# Shaping a minibinder against a putative zinc protease domain

The starting design is a helical minibinder of 94 residues, modelled against a putative ATP-dependent zinc protease domain-containing protein. No binder described here has been made or tested, and every structure and binding effect is a prediction.

Target sequence: MVRVIIKPFEKVRLYGKKVIEIIAKIDTGAYRSSIDKELAEELELREVGEKGFRSSLGRERRKLVKLKFELAGKLIETEVSVADRSRMKYKMIVGRRDLKGFSVKID

Starting binder sequence: HVNLKKELKKFMKKQYKKIDKLVKGNKKQSKLLRKMVRELAKAMRNGEIDSEEDVGDVEKLLKKQVKKGKINKKEAKFILKFVKEYLKIIKKYQ

A model of the two together, with the target as the first chain:
């Protein structure tokens, strides 16, 4: 099976209420893809669940939304977590779950 | 999978010993820190803690526990390092 070669930062086309193109960070250190809260709201992405944990440290929860996006010519439908990335350069990261069939080339 | 489980189990045993030394035999504090690392390890295995954002959230929670006096700064630093190292082991098998 031939894998599609991608770089650590790639253009993605996000599909929701409207179509938005951004540069996403390809993050093999993350399992699940994540998108900025404001971007998820702009696209009006549908909430489909939560991820999080309760512990003796406290409770953490993040919304999960359904997202359809295109990366290097492949269409991906997945559940992504919503985070406040307002201070981050990249408003979306693409995690390992959504990188099946890709190889990341690092220079 | 079997190699990952074995390495994580071995890592946890080492961390429990480090906890005992860190708290200088305080059994109540040892029990608390062991519980915290077990809960965090489960969250990391389940993908609930897997990104730099998630590690940042853990750091914020640890700072709150220091302010509350439940753990001290050395213990918080240990737990944060534990999270980062645990995630490195998981990533090695991916």
């Amino acid at each position: 099976m031939v894998r599609v070669i991608i770089k650590p930062f790639e253009k993605v086309r996000l599909y929701g209420k409207k179509v938005i193109e951004i540069i996403a960070k390809i993050d093999t250190g993350a399992y699940r893809s994540s998108i900025d809260k404001e971007l998820a709201e702009e696209l009006e992405l549908r909430e489909v669940g939560e991820k999080g944990f309760r512990s003796s440290l406290g409770r953490e929860r993040r919304k999960l939304v359904k997202l359809k996006f295109e990366l290097a010519g492949k269409l991906i439908e997945t559940e992504v977590s919503v985070a406040d990335r307002s201070r981050m350069k990249y408003k979306m990261i693409v995690g390992r779950r959504d990188l099946k069939g890709f190889s990341v080339k690092i220079d | 999978h079997v190699n990952l489980k074995k390495e994580l189990k071995k890592f946890m045993k080492k961390q429990y010993k480090k906890i005992d030394k860190l708290v200088k035999g305080n059994k109540k504090q040892s029990k608390l820190l062991r519980k915290m690392v077990r809960e965090l390890a489960k969250a990391m295995r389940n993908g609930e803690i897997d990104s730099e954002e998630d590690v940042g959230d853990v750091e914020k929670l640890l700072k709150k526990q220091v302010k509350k006096g439940k753990i001290n700064k050395k213990e918080a630093k240990f737990i944060l390092k534990f999270v980062k190292e645990y995630l490195k082991i998981i990533k090695k098998y991916q």

The binder's helices 2 and 3 flank a target loop running from Ser55 to Gly58, with binder leucines gathered around the target's Leu57. The loop joining these helices lies along target residues Lys51 to Phe53. Acidic side chains on helix 3 meet the target's Lys51, Arg62 and Arg85, while the binder's tail reaches target Gly29 and Arg96.

Each mutant carries a single change to the template, meaning the best design so far, and is compared with it.

## Helix 2 and the tail

Q: Is p.Ala43Asn, in helix 2, predicted to improve binding?

A: No, it is roughly neutral. Asparagine rests against target Phe53 just as alanine does, and its amide finds no hydrogen-bond partner on the target. The template stays.

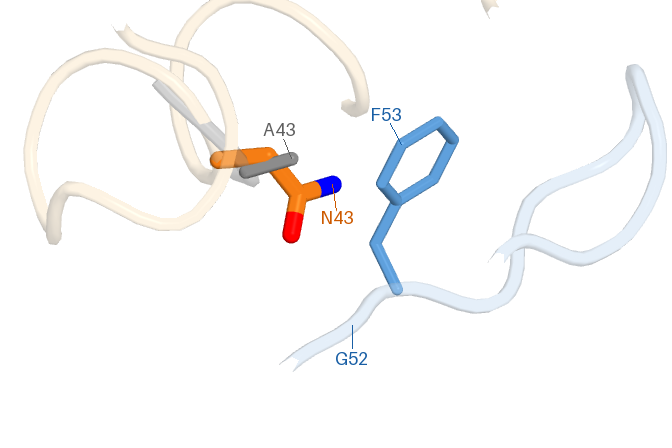
The p.Ala43Asn site beside target Gly52 and Phe53, with the old side chain gray, the new one orange and target residues blue. The close-ups each come from a single predicted structure, whose polar contacts are dashed; the text goes by what most predictions agree on, which may be fewer bonds.

Q: Would you keep or drop p.Gln94Arg, at the binder's tip?

A: Either way; predicted binding hardly shifts, so the template stays. Glutamine hydrogen-bonds to target Arg96, whereas arginine bonds to the backbone of target Gly29 and brings its positive charge near Arg96. Gain and cost may cancel.

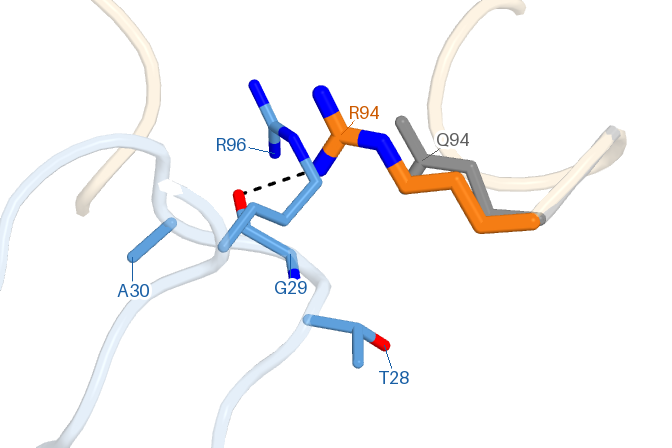
The p.Gln94Arg site near target Gly29 and Arg96, with the old binder laid onto the new pose.

Q: Does p.Glu39Leu, in helix 2, lose predicted affinity?

A: Yes, and it is dropped. Glutamate touches target Ser55 and hydrogen-bonds to both the side chain and backbone of target Ser56. Leucine cannot make those bonds, a plausible cause, but the mutant yields no reliable model of the complex to inspect.

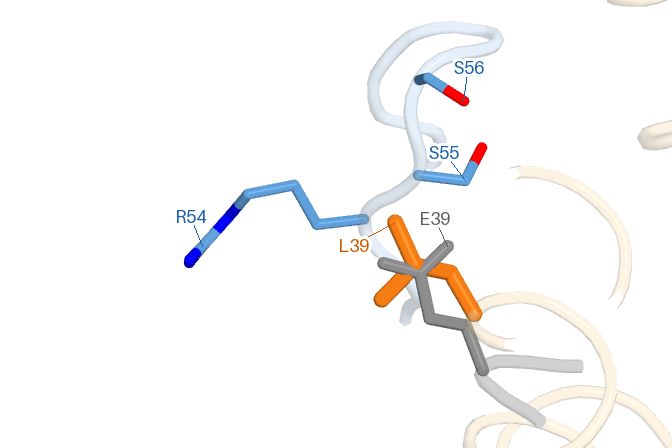
The p.Glu39Leu site with target Arg54, Ser55 and Ser56.

Q: Does p.Met36His, also in helix 2, weaken or strengthen modelled binding?

A: It strengthens it, and this mutant becomes the template. Methionine only leans on target Leu57. Histidine retains that contact, touches target Ser56 and hydrogen-bonds to it. A polar ring seems well suited to a spot where a hydroxyl adjoins a greasy side chain.

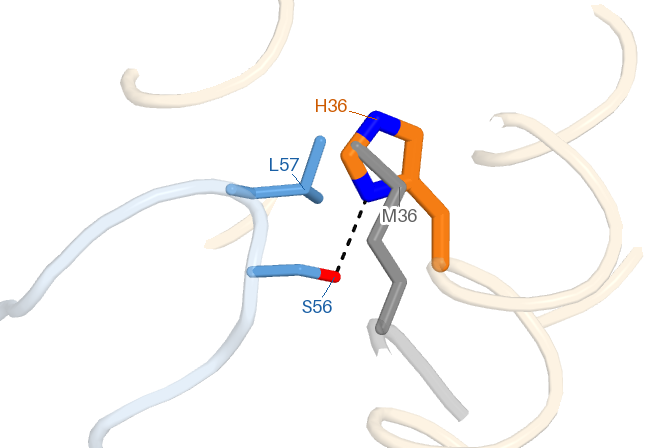
The p.Met36His site with target Ser56 and Leu57.

Q: Does p.Lys91Leu, in helix 4, improve predicted binding?

A: No, it makes it worse and is discarded. Lysine lies against target Gly29, while leucine merely grazes target Arg96. Binder Glu52 also loses its salt bridge to target Arg85. Lysine's long, flexible chain may fit this polar edge better.

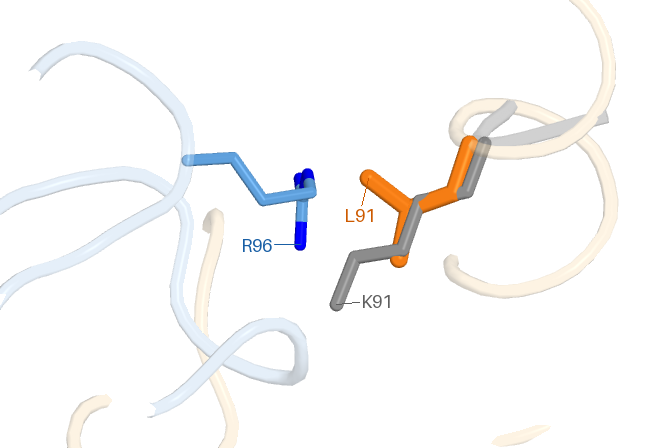
The p.Lys91Leu site near target Arg96, with the old binder laid onto the new pose.

Q: With His36 in place, would you keep or drop p.Ala43Asn?

A: Either way; computed binding is about level, and Ala43 remains. Alanine has no stable target contact in this template. Asparagine reaches target Phe53 and bonds to the backbone of target Arg54, but binder Glu52 loses its salt bridge to target Arg85, perhaps offsetting the gain.

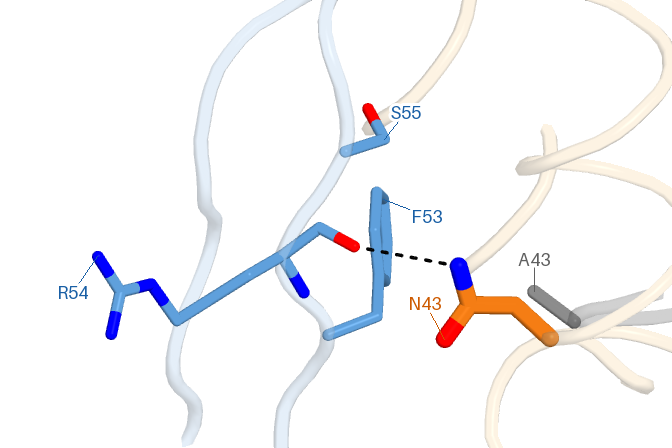
The p.Ala43Asn site with target Phe53, Arg54 and Ser55.

## Helix 3 and the loop before it

Q: Does p.Gln65His, in helix 3, lose predicted affinity?

A: No, affinity is about the same, and the template stands. Both side chains nestle against target Leu57 and hydrogen-bond to its backbone, so histidine appears to do glutamine's job equally well.

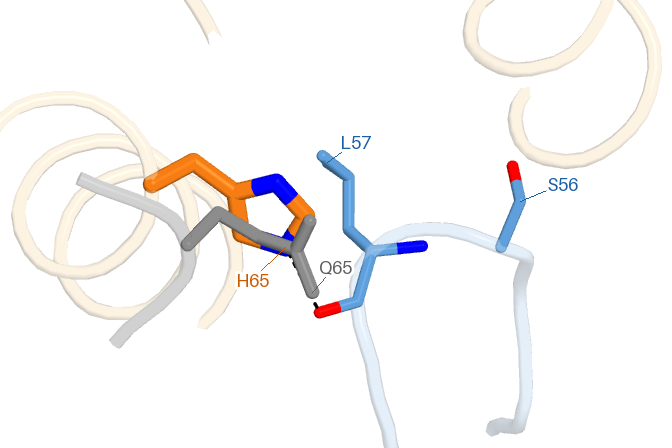
The p.Gln65His site with target Ser56 and Leu57.

Q: Does p.Glu53Asp, early in helix 3, weaken or strengthen predicted binding?

A: It strengthens it greatly, giving a new template. Both acids hydrogen-bond to target Ser34, touch target Ala83 and form a salt bridge with target Arg85, while their backbone bonds to target Arg62. Aspartate also sits snugly against Arg85. Being one carbon shorter, it may hold the charge in place with less flexibility, though the contacts differ little for so large a gain.

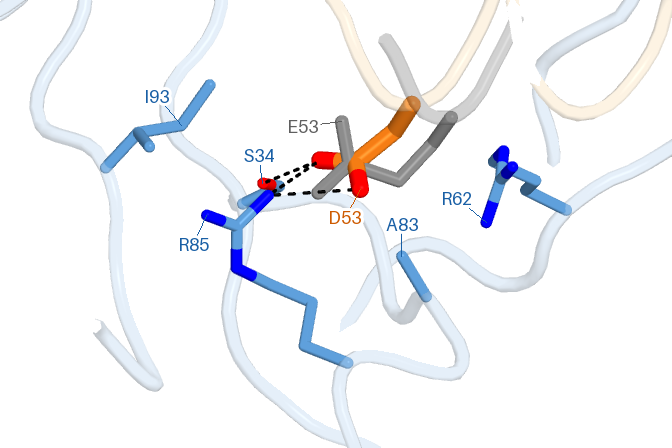
The p.Glu53Asp site among target Ser34, Arg62, Ala83 and Arg85.

Q: Does p.Asp53Thr, at the same position, improve modelled binding?

A: No, it makes it far worse, so Asp53 stays. Threonine still touches target Ala83, but it loses the bond to target Ser34 and offers target Arg85 a hydrogen bond in place of a salt bridge. Shortness without negative charge is apparently not enough.

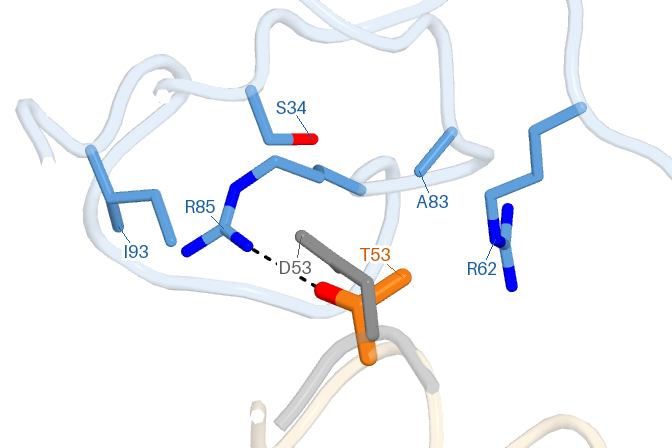
The p.Asp53Thr site among target Ser34, Arg62, Ala83 and Arg85.

Q: Would you keep or drop p.Glu48Asp, in the loop before helix 3?

A: Either way; predicted binding barely moves, and Glu48 stays. Both acids only brush target Lys51, Gly52 and Phe53, so side-chain length probably matters little here.

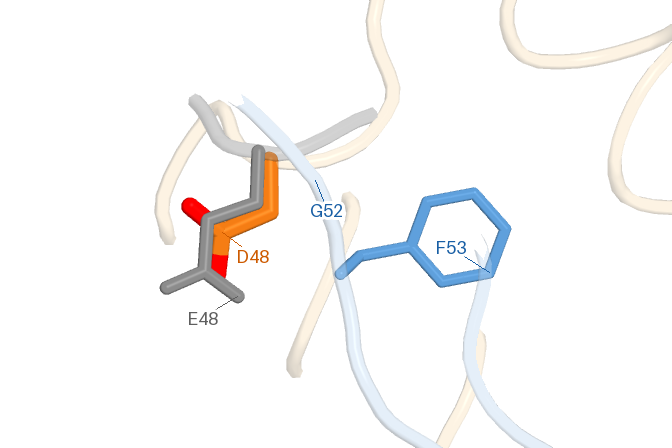
The p.Glu48Asp site beside target Gly52 and Phe53.

Q: Does p.Asp53Arg, back in helix 3, lose predicted affinity?

A: Yes, a great deal, and it is rejected. The mutant settles into no dependable pose, so its contacts are unknown. Replacing aspartate with a long, positive side chain would be expected to break the salt bridge and repel target Arg62 and Arg85.

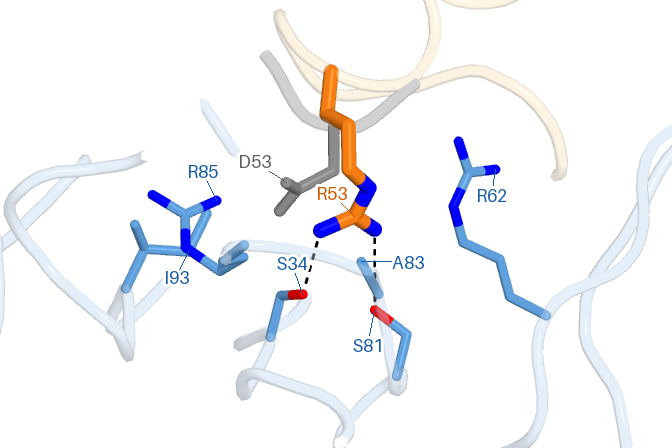
The p.Asp53Arg site with target Ser34, Arg62, Ala83 and Arg85.

## Helix 2, the connecting loop and the tail

Q: Does p.Gln29Arg, in helix 2, weaken or strengthen computed binding?

A: It strengthens it, and Arg29 joins the template. Neither side chain makes lasting contact with the target. Elsewhere, binder Glu48 regains a backbone bond to target Lys51, and binder Asp57 moves toward target Arg62 and away from the like-charged Glu60. Any effect seems indirect, and the contacts do not reveal its cause.

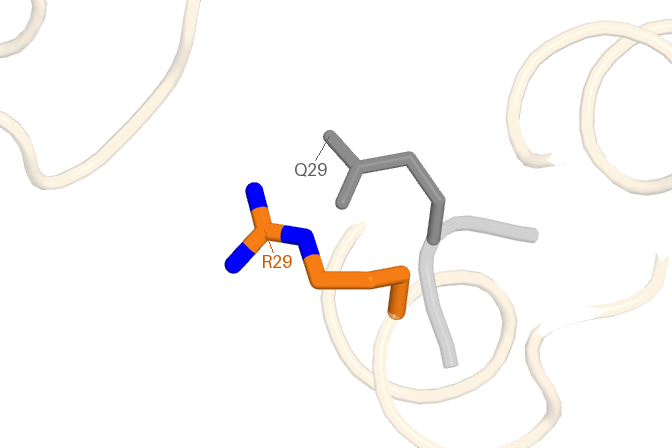
The p.Gln29Arg site, with no target residue close enough to be drawn.

Q: Does p.Glu48Leu, in the connecting loop, improve predicted binding?

A: No, it makes it worse, and Glu48 is retained. Leucine gains contact with target Phe53, but the backbone bond to target Lys51 disappears, as does the salt bridge from binder Asp54 to target Arg62. Since aspartate is tolerated here, this loop may prefer a polar or acidic residue.

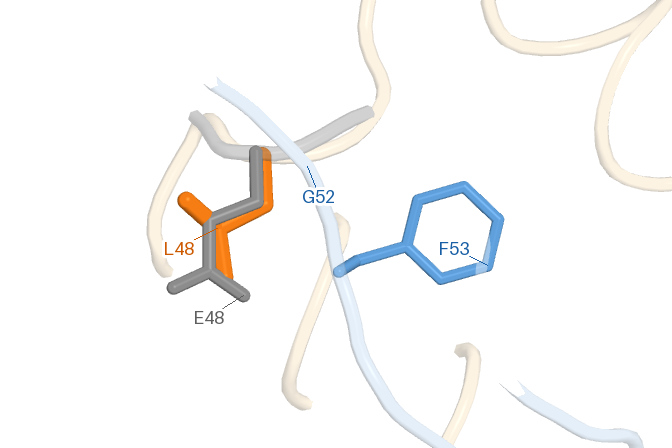
The p.Glu48Leu site beside target Gly52 and Phe53.

Q: On the present template, would you keep or drop p.Gln94Arg?

A: Either way; modelled binding is much the same, and Gln94 remains. Glutamine now only skims target Thr28, Gly29 and Arg96. Arginine bonds to the Gly29 backbone and lies against Arg96, where charge repulsion may cancel the benefit.

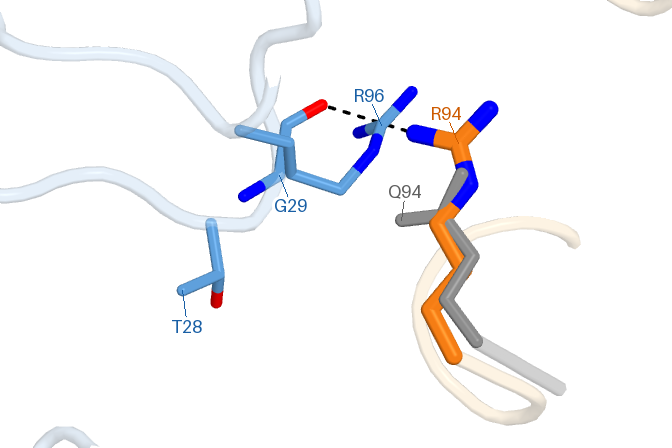
The p.Gln94Arg site with target Thr28, Gly29 and Arg96.

## Around the target's Phe53 to Arg62 stretch

Q: Does p.Lys35Tyr, in helix 2, lose predicted affinity?

A: Yes, heavily, so it is dropped. Tyrosine touches target Ser56 as lysine does, while binder Asp57 slips from target Arg62 toward Glu60. Losing a flexible, positive side chain may matter, but the local contacts do not explain the size of the loss.

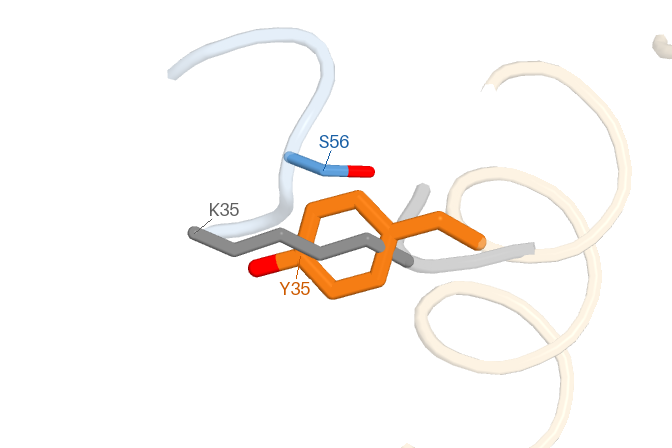
The p.Lys35Tyr site beside target Ser56.

Q: Does p.Leu40Gln, in helix 2, weaken or strengthen predicted binding?

A: It weakens it sharply, and Leu40 stays. Leucine only grazes target Phe53, Ser55 and Leu57. Glutamine no longer reaches Leu57, and binder Leu62 loses its contact with that residue too. Leu40 probably supports a hydrophobic cluster that a polar amide disturbs.

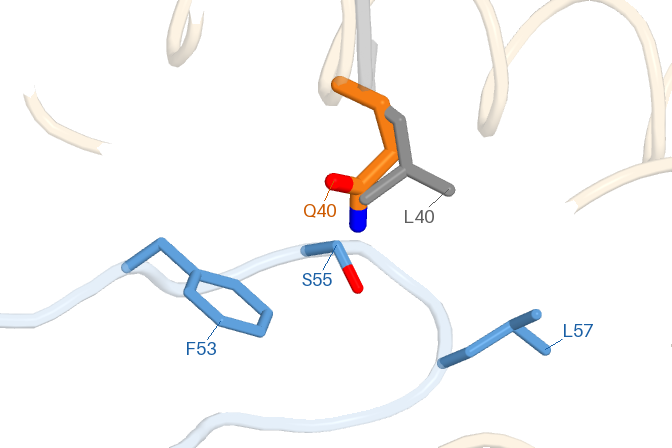
The p.Leu40Gln site with target Phe53, Ser55 and Leu57.

Q: Does p.Asp57Tyr, in helix 3, improve computed binding?

A: No, it makes it worse and is set aside. Tyrosine preserves the contacts with target Phe53, Glu60 and Arg62 but cannot form aspartate's salt bridge to Arg62. Binder Lys64 also loses its bridge to target Glu60. The ring seems a poor substitute for paired charges.

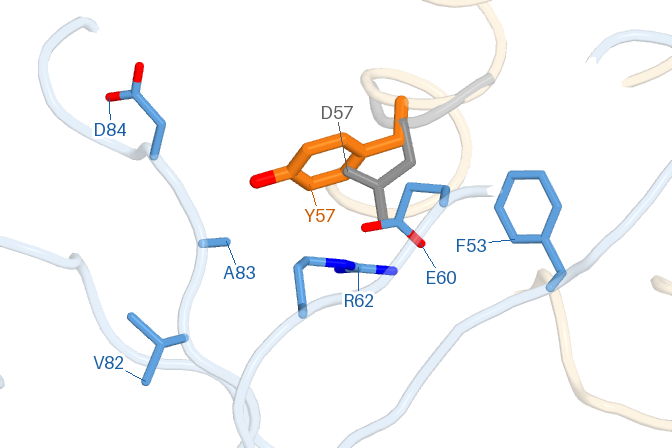
The p.Asp57Tyr site with target Phe53, Glu60 and Arg62.

Q: Would you keep or drop p.Lys35His, in helix 2?

A: Drop it; predicted binding suffers. Histidine scarcely reaches target Ser56, which lysine rests against, and binder Asp57 again drifts toward target Glu60. With both tested rings faring worse, lysine's charge or flexibility looks useful.

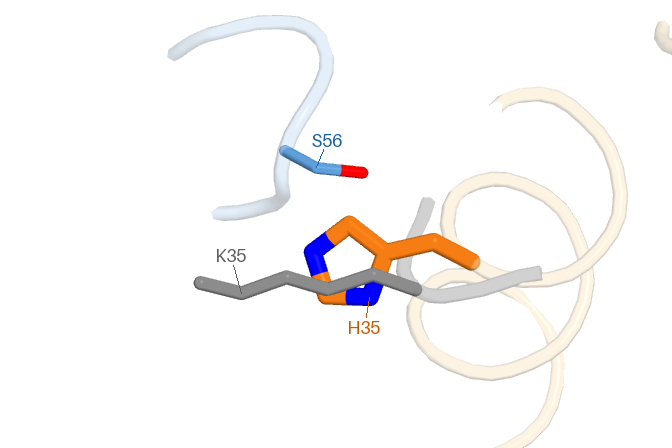
The p.Lys35His site beside target Ser56.

Q: Does p.Leu61Asp, in helix 3, lose predicted affinity?

A: Yes, by a wide margin, and Leu61 stays. Leucine spans target Phe53, Leu57, Gly58 and Glu60. Aspartate gains a bond to the backbone of target Arg59, but gives up Phe53 and Leu57 and puts negative charge beside Glu60. Lost hydrophobic contact and repulsion likely outweigh the new bond.

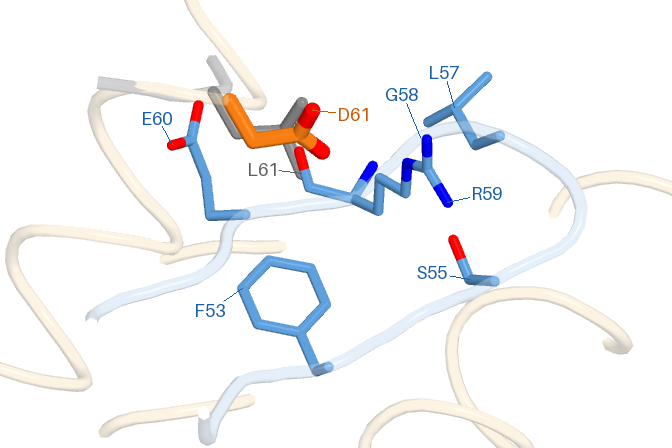
The p.Leu61Asp site with target Phe53, Leu57, Gly58, Arg59 and Glu60.

## The whole interface

The best design combines p.Met36His, p.Glu53Asp and p.Gln29Arg. It is predicted to bind far better than the starting design, and its interface is modelled with confidence.

Final binder sequence: HVNLKKELKKFMKKQYKKIDKLVKGNKKRSKLLRKHVRELAKAMRNGEIDSEDDVGDVEKLLKKQVKKGKINKKEAKFILKFVKEYLKIIKKYQ

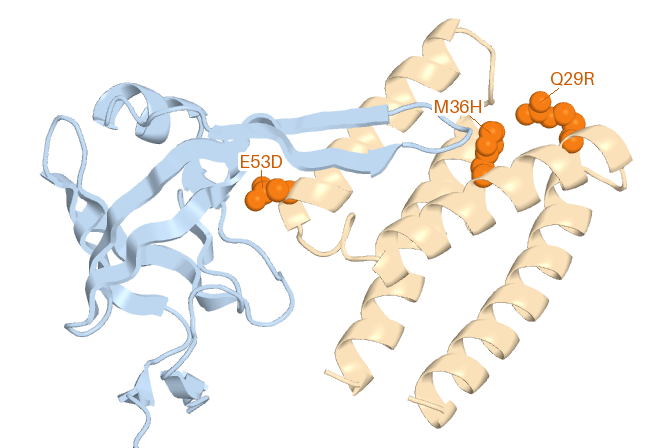
The final complex, with the target pale blue, the binder pale orange and the side chains that differ from the start as orange spheres.

The predictions favor acids facing the target's basic patch. Binder position 53 does best as aspartate, meeting target Ser34 and Arg85; glutamate is weaker, and threonine or arginine costs heavily. Binder Asp57 pairs with target Arg62, supported by Glu52 and Asp54, which form salt bridges but are not varied.

Around target Phe53 and Leu57, the predictions favor hydrophobic side chains, notably binder Leu61 and the supporting Leu40. At target Ser56 they favor hydrogen-bonding partners, binder His36 and Glu39, with Lys35 alongside. Binder Lys91 is preferred over leucine, and Arg29 helps for reasons that remain unclear. Positions 43, 65 and 94 tolerate the alternatives tried.

The changes to avoid, by these predictions, are removing the negative charge at binder position 53 or 57, putting polar groups at 40 or 61, placing rings at 35, and using leucine at 39 or 48.